# Fitting a minibinder to a mycobacterial DUF2505 protein

This site on a DUF2505 domain-containing protein from Mycobacterium is largely hydrophobic, with lysines, glutamines and loop backbone among the oily side chains. The chemical problem is to cover the nonpolar surface without crowding it or stranding polar groups away from water.

Target sequence: MAQASKQFVCNYDAPLDDVMAMLLDEGFRNKVCEAQGLLSHDVSITKEGDTTLVAIDKQQPMAGLPSVATKFLGARTDVRQRETWTGADMTLTLEIPGKPGGGSGNVSVVSKDGKTVETVEINVEVNVPLVGGKVAGIIIDQFVAAMEAEYEVGKSWLAGER

Starting binder, 67 residues: SDFDFNFGGNFDFEKFVKLLLKLEERGEEEDSPEVQAAALIIASMPNRMLRKLREVAAALAAAASSQ

Co-folded model of the target and the binder:
Amino acid sequence: MAQASKQFVCNYDAPLDDVMAMLLDEGFRNKVCEAQGLLSHDVSITKEGDTTLVAIDKQQPMAGLPSVATKFLGARTDVRQRETWTGADMTLTLEIPGKPGGGSGNVSVVSKDGKTVETVEINVEVNVPLVGGKVAGIIIDQFVAAMEAEYEVGKSWLAGER
Amino acid sequence: SDFDFNFGGNFDFEKFVKLLLKLEERGEEEDSPEVQAAALIIASMPNRMLRKLREVAAALAAAASSQ
Repeated sequence: MAQASKQFVCNYDAPLDDVMAMLLDEGFRNKVCEAQGLLSHDVSITKEGDTTLVAIDKQQPMAGLPSVATKFLGARTDVRQRETWTGADMTLTLEIPGKPGGGSGNVSVVSKDGKTVETVEINVEVNVPLVGGKVAGIIIDQFVAAMEAEYEVGKSWLAGER
Repeated sequence: SDFDFNFGGNFDFEKFVKLLLKLEERGEEEDSPEVQAAALIIASMPNRMLRKLREVAAALAAAASSQ
């Protein structure tokens, strides 16, 4: 089993409550998926007592890929992101159905001098002999790029661009 | 088979497509470790990388056909 881990920190020039409202806003999450270059996505946010569940299903159709690529992947790829928020703390999973890899992570959002610091920790696991470490490294780099895109959207959102 | 596709900070699409073609030529099946690894890499790609993958694969196929 091979793993890769990264920490990503977002510094938002906005109060904690504004950042939390953003992070739990379906419009924001849809904008993030678009900025991350996803072709298809479905976002749902459900509040259950003291927890909020965020479900993001990400799909990339394989139509138009050359036969060599589609032979191995079928009609499309699926990535399932599930988040459980309690207050300003969250745990997440990334599932790639039927594949020997996935991710887990934690987010904490804290107030600092009237501004907000979001700290993201993500771990990717790949259960493929010999090459799993290289594969995990590639996947974690894509996640970091995804977080960079989210941070840019978040800064614009909090500045009033919605 | 080595899964080292990041040279100079950029993903080497040509090397990756050549790996896919090699796996296909060898008759590798969906459950082989190398096929599963390649599938995970593709599943992590945003649309821009998938577009580049399509372009590179098409270019390599055309070169092989035209001799």

Every structure and outcome here is computed, and none comes from an assay. Each mutant is compared with the reference, meaning the best design so far. Substitutions are always in the binder and come in pairs, so explanations are inferences.

## Mutant 1

Introducing leucine 20 to asparagine and glutamate 24 to glutamine is predicted to lower binding. Both first-helix positions pack on the target's Val68 afterward, but the binder's Asp4 loses its salt bridge to target Lys134. Polar asparagine may be a poor neighbor for valine.

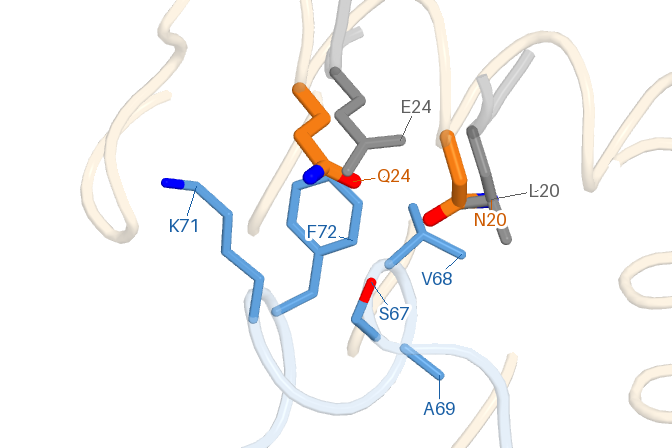
Leucine 20 to asparagine and glutamate 24 to glutamine near target Val68 and Ala69, with old side chains gray, new ones orange and target residues blue. Here and below, any dashes link polar atoms that lie close in one sampled model; the text counts only contacts that most of the models share.

## Mutant 2

Alanine 37 to isoleucine with leucine 50 to methionine leaves a much weaker predicted binder. Ile37, in the second helix, presses on the target's Val128 and Val135, which alanine only grazes, while binder Leu40 and Ile41 lose Val135. The added bulk may displace them. Met50 also gives up leucine's packing on target Gln60 and Met62.

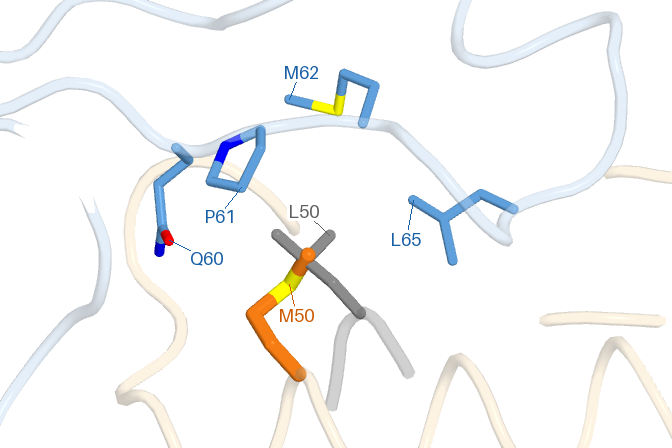
Leucine 50 to methionine beside target Gln60, Pro61, Met62 and Leu65.

## Mutant 3

As a result of alanine 39 to leucine and proline 46 to alanine, predicted affinity decreases sharply. No reliable bound arrangement emerges, so there are no new contacts to read. In the reference, Ala39 rests on the target's Leu73 and Lys99, and Pro46, just before the third helix, on its Gly37.

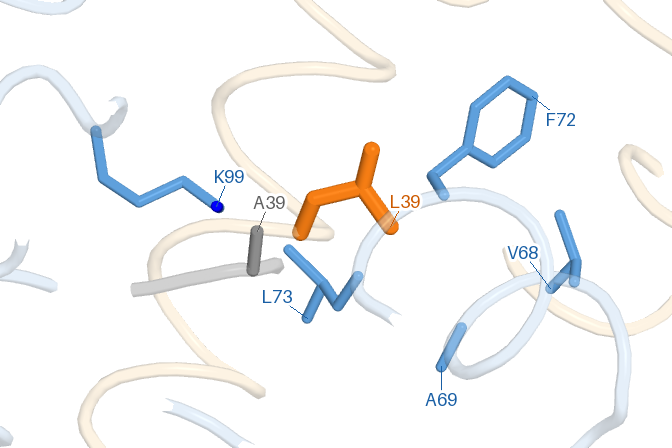
Alanine 39 to leucine near target Phe72, Leu73 and Lys99.

## Mutant 4

Following phenylalanine 3 to leucine and leucine 20 to phenylalanine, the modelled complex is less stable. Phe20 packs on the target's Val68, Ala69 and Leu73, going well beyond leucine's light touch. In the N-terminal loop, however, Leu3 keeps target Val131 and loses Val135, possibly for lack of reach.

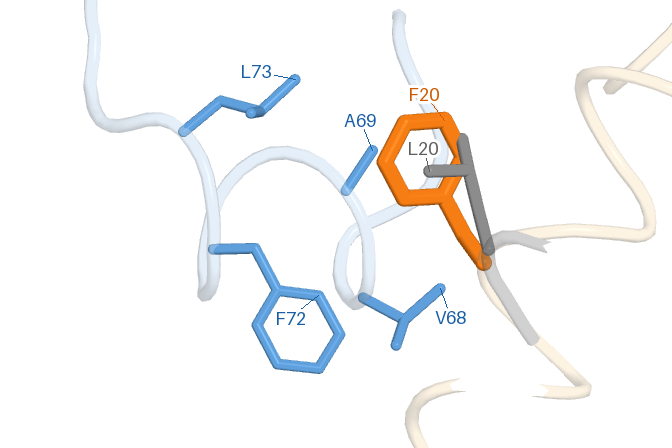
Leucine 20 to phenylalanine beside target Val68, Ala69, Phe72 and Leu73.

## Mutant 5

The mutant with proline 33 to glutamate and alanine 37 to valine shows a large loss in predicted affinity. Position 33 shifts from the target's Pro129 to Val128, putting a charge against nonpolar surface. Val37 behaves like the earlier isoleucine: it engages target Val128 and Val135 while binder Leu40 loses Val135, again suggesting crowding.

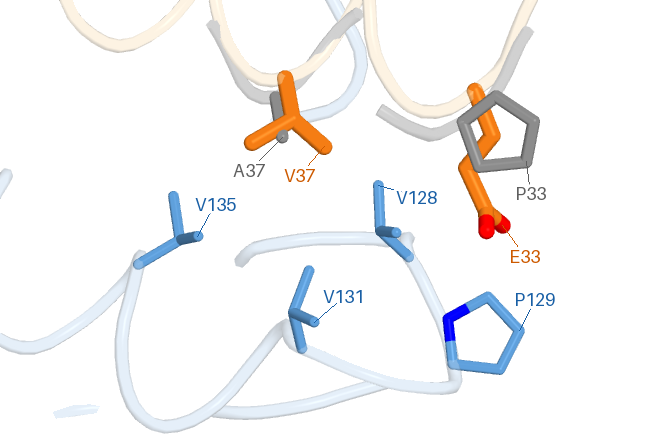
Proline 33 to glutamate and alanine 37 to valine near target Val128, Pro129 and Val135.

## Mutant 6

Leucine 20 to asparagine plus serine 44 to valine probably makes a worse binder, by prediction. Asn20 again meets target Val68. At the end of the second helix, Val44 keeps serine's partners, the target's Ile139 and Gln142, but binder Met49 loses Gln142. Valine's branching may fit awkwardly here.

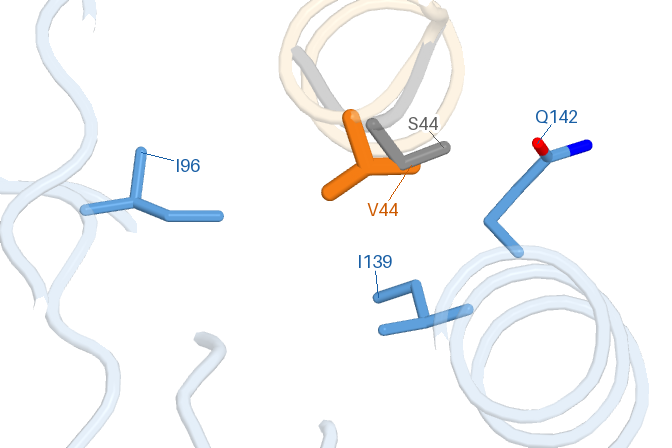
Serine 44 to valine beside target Ile96, Ile139 and Gln142.

## Mutant 7

Introducing phenylalanine 3 to leucine and alanine 57 to glutamate is expected to lower binding. Glu57, in the third helix, keeps alanine's contact with target Pro66 and adds hydrogen bonds to the backbone of target Ser67 and Val68. Leu3 again misses the target's Val135, and the new bonds may not repay that loss and the cost of dehydrating a carboxylate.

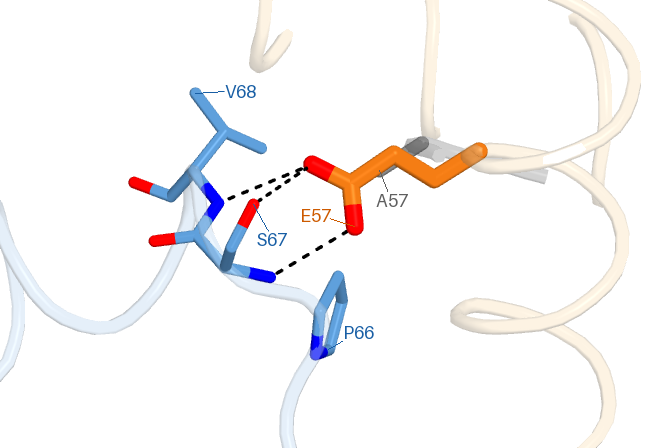
Alanine 57 to glutamate beside target Pro66, Ser67 and Val68.

## Mutant 8

Serine 1 to isoleucine with arginine 54 to tyrosine leaves a far weaker binder in the prediction. Ile1 merely brushes the target's Val131. Tyr54 retains arginine's packing on target Gly64 and Leu65 and adds a hydrogen bond to the backbone of target Pro61. Binder Phe11 loses the target's Ile138, but the contacts hardly explain so large a drop.

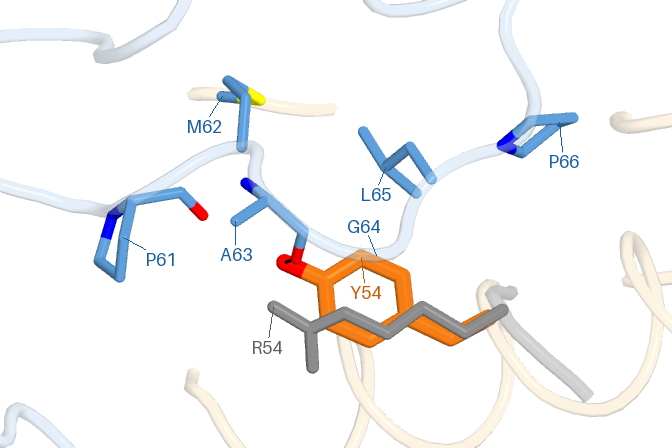
Arginine 54 to tyrosine along the target loop from Pro61 to Pro66.

## Mutant 9

As a result of phenylalanine 11 to tyrosine and serine 44 to aspartate, computed affinity decreases. Both new residues hydrogen-bond to the target's Gln142, but Asp44 also puts a charge against its Ile96 and Ile139, which is usually costly. Binder Leu40 loses target Lys99 and Val135, and binder Asn47 moves its backbone hydrogen bond from target Gly37 to Gln36.

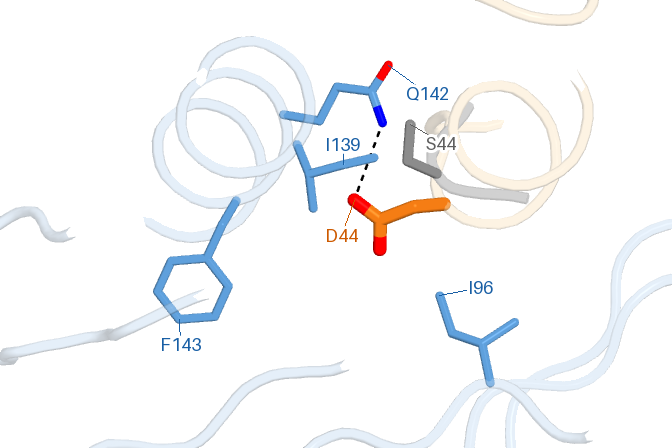
Serine 44 to aspartate among target Ile96, Ile139, Gln142 and Phe143.

## Mutant 10

Following isoleucine 41 to valine and serine 44 to asparagine, the predicted complex is much less stable. Val41 still reaches the target's Val135 and Ile138, with one carbon fewer, and Asn44 keeps its Ile139 but loses Gln142. Binder Leu40 slips off target Gly101 and Val135, suggesting that the second helix sits less snugly.

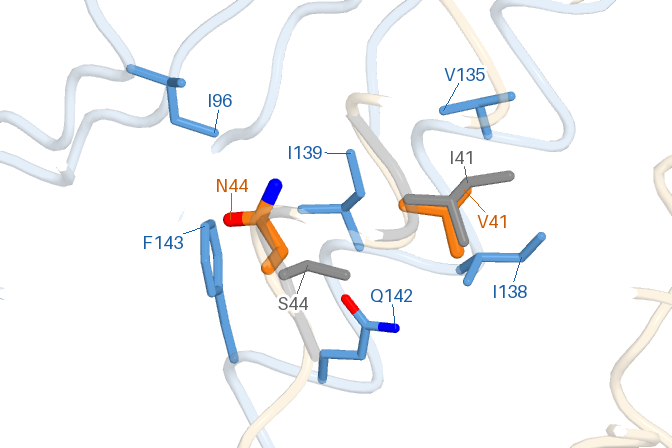
Isoleucine 41 to valine and serine 44 to asparagine near target Val135, Ile138, Ile139 and Gln142.

## Mutant 11

The mutant with leucine 21 to phenylalanine and glutamate 30 to proline shows a gain in predicted affinity. Leu21 only skims the target's Val68, whereas Phe21 packs on its Pro66, and aromatic rings often pair well with proline. Pro30 stays marginal to target Phe72 but may stiffen its own loop. Binder Phe5 and Phe7 also settle on target Val131 and Ile138, although the Asp4 salt bridge goes. Both substitutions enter the reference.

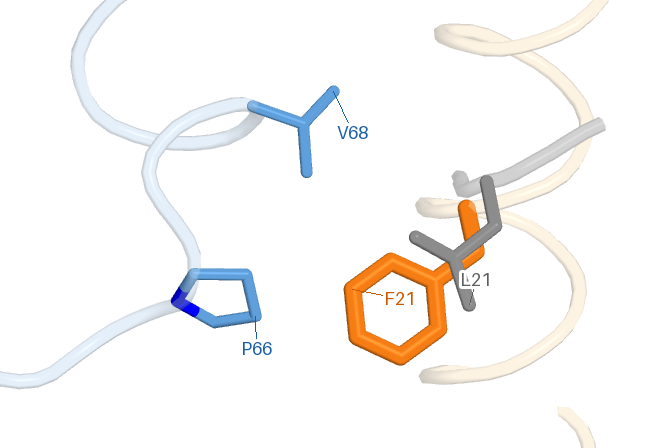
Leucine 21 to phenylalanine beside target Pro66 and Val68.

## Mutant 12

Serine 44 to alanine plus methionine 49 to arginine probably makes a worse binder, as modelled. Ala44 keeps the target's Ile139 and forms a backbone hydrogen bond to its Gln142, on which Arg49 packs as methionine does. The cost may lie with binder Leu40, which gains target Ile139 but loses Ile96, Lys99 and Val135.

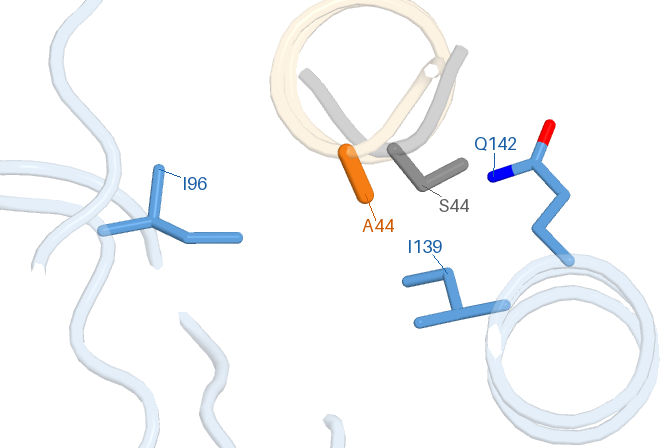
Serine 44 to alanine beside target Ile96, Ile139 and Gln142.

## Mutant 13

Introducing alanine 39 to leucine and serine 44 to alanine is predicted to lower binding. Leu39 adds the target's Phe72 to alanine's contacts, while Ala44 stops packing on its Gln142. Leucine can evidently be accommodated in this background, which points toward the proline substitution in mutant 3 as the more disruptive one there.

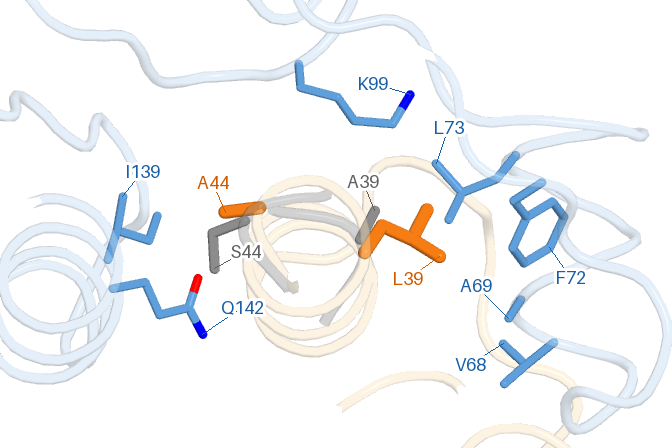
Alanine 39 to leucine and serine 44 to alanine near target Phe72, Leu73, Lys99 and Ile139.

## Mutant 14

Glutamate 34 to tyrosine with alanine 37 to glycine leaves a stronger predicted binder. Glu34 has no lasting partner, whereas Tyr34 covers the target's Leu130 and Val131, a good match for a broad ring. Gly37 only grazes target Val128 and Val135, and may leave room for close approach, consistent with the bulkier residues tried there. Both substitutions join the reference.

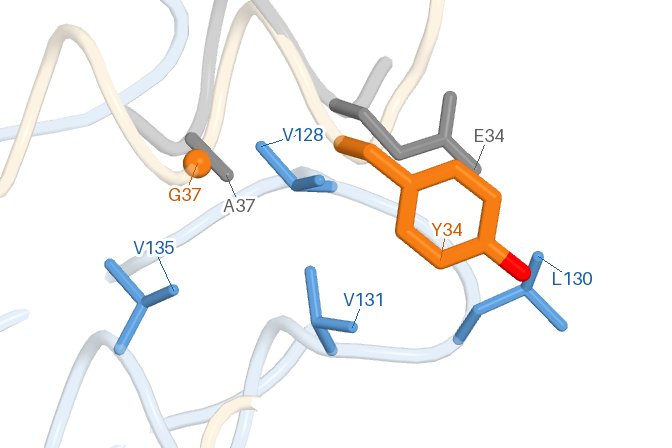
Glutamate 34 to tyrosine and alanine 37 to glycine near target Val128, Leu130, Val131 and Val135.

## Mutant 15

As a result of phenylalanine 7 to asparagine and leucine 50 to alanine, expected affinity decreases. Asn7 abandons the target's Ile138, and Ala50 is too short to pack properly on its Gln60. Binder Phe3 takes over from Phe5 on target Val131, Lys134 and Val135, apparently without making up the loss.

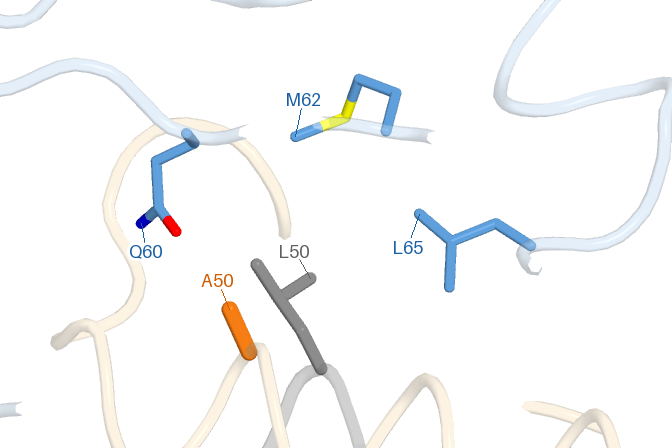
Leucine 50 to alanine beside target Gln60, Met62 and Leu65.

## Mutant 16

Following glutamine 36 to phenylalanine and isoleucine 42 to methionine, the computed complex is far less stable. Both keep their old partners, target Pro100 and Leu73 respectively, and add target Val128 and Ala69. Binder Leu40 loses the target's Gly101, but the contacts offer little explanation for a drop this large.

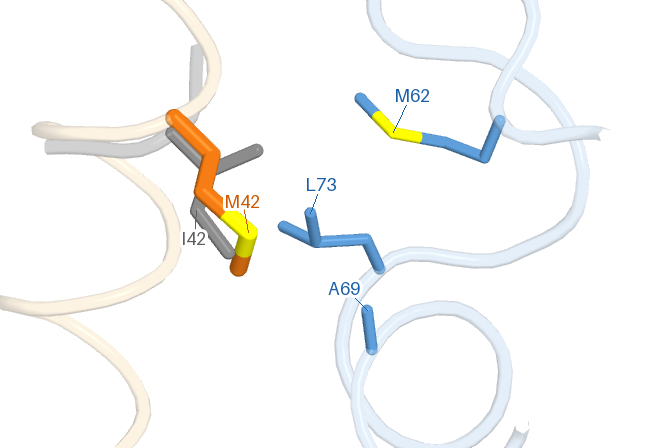
Isoleucine 42 to methionine near target Met62, Ala69 and Leu73.

## Mutant 17

The mutant with tyrosine 34 to leucine and proline 46 to leucine shows a large loss in predicted affinity. It cannot be placed on the target with confidence. It removes the ring covering target Leu130 and Val131, and it is the second Pro46 replacement with no dependable complex. Proline touches the target only lightly in this reference, so its role may be to shape the turn between helices.

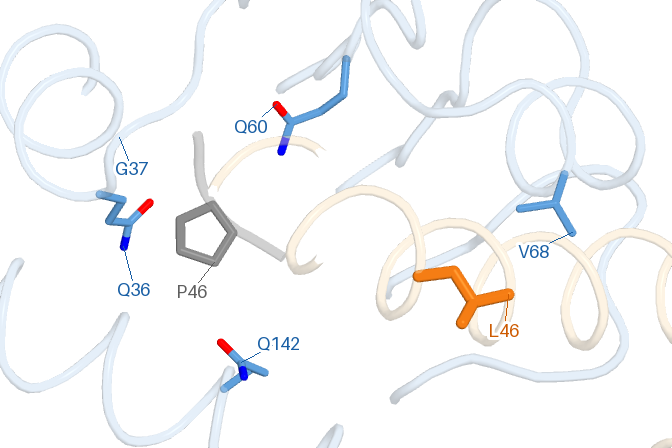
Proline 46 to leucine, laid onto the earlier design's pose, near target Gln36, Gly37, Gln60 and Gln142.

## Mutant 18

Glutamine 36 to alanine plus methionine 45 to isoleucine probably makes a much worse binder, by prediction. Ala36 still touches the target's Pro100. Ile45 keeps the backbone hydrogen bond to target Gln60 and adds packing on target Gln142, while binder Leu53 loses target Leu65. These modest shifts leave the size of the drop unexplained.

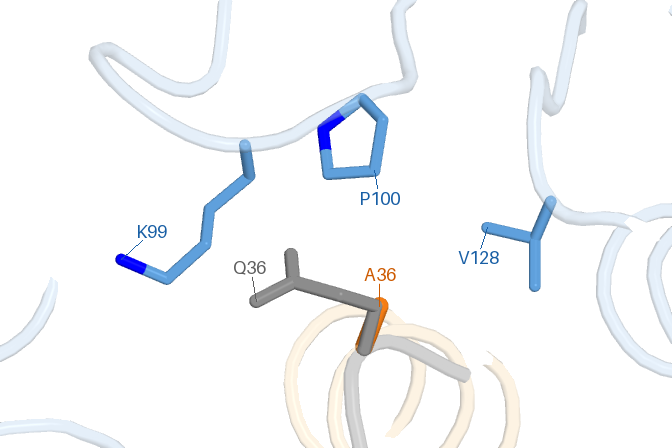
Glutamine 36 to alanine beside target Lys99, Pro100 and Val128.

## What the predictions favor

The best design is mutant 14, which carries leucine 21 to phenylalanine, glutamate 30 to proline, glutamate 34 to tyrosine and alanine 37 to glycine. Its interface is confidently modelled, and it is predicted to bind better than the start.

Final sequence: SDFDFNFGGNFDFEKFVKLLFKLEERGEEPDSPYVQGAALIIASMPNRMLRKLREVAAALAAAASSQ

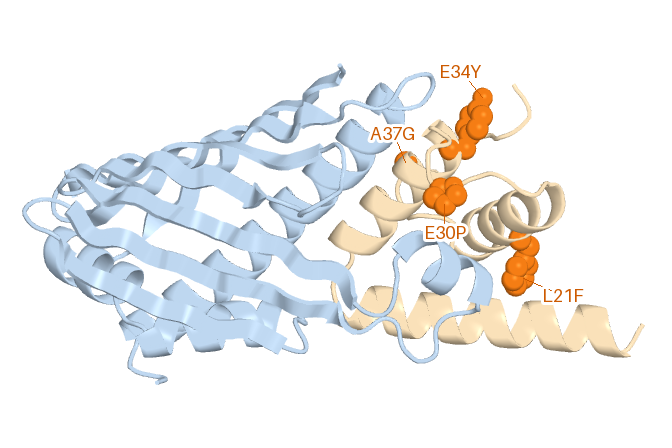
The whole final complex, with the target pale blue, the binder pale orange and side chains that differ from the start as orange spheres.

The predictions favor a closely seated second helix. Binder Leu40 spans the target's Lys99, Pro100, Gly101 and Val135, and it loses some of that contact in many losing mutants. Beside it, aliphatic Ile41 covers target Val135 and Ile138, and Ile42 covers target Leu73. Binder positions 37, 39 and 44 do best small, as glycine, alanine and serine.

Around this core, aromatic rings suit the target's nonpolar patches: binder Phe21 on Pro66, Tyr34 on Leu130 and Val131, and the N-terminal phenylalanines on Val131, Val135 and Ile138. The binder's Pro46 is worth keeping for the turn, as are Gln36 against target Pro100, Leu50 against target Gln60, and Arg54, which ends up hydrogen-bonded to the backbone of target Pro61 and Ala63.

Avoid branched bulk at binder position 37, charge against nonpolar surface at 33 or 44, and adding hydrogen bonds at the expense of packing. Since no substitution is tested alone, these preferences remain inferences from pairs.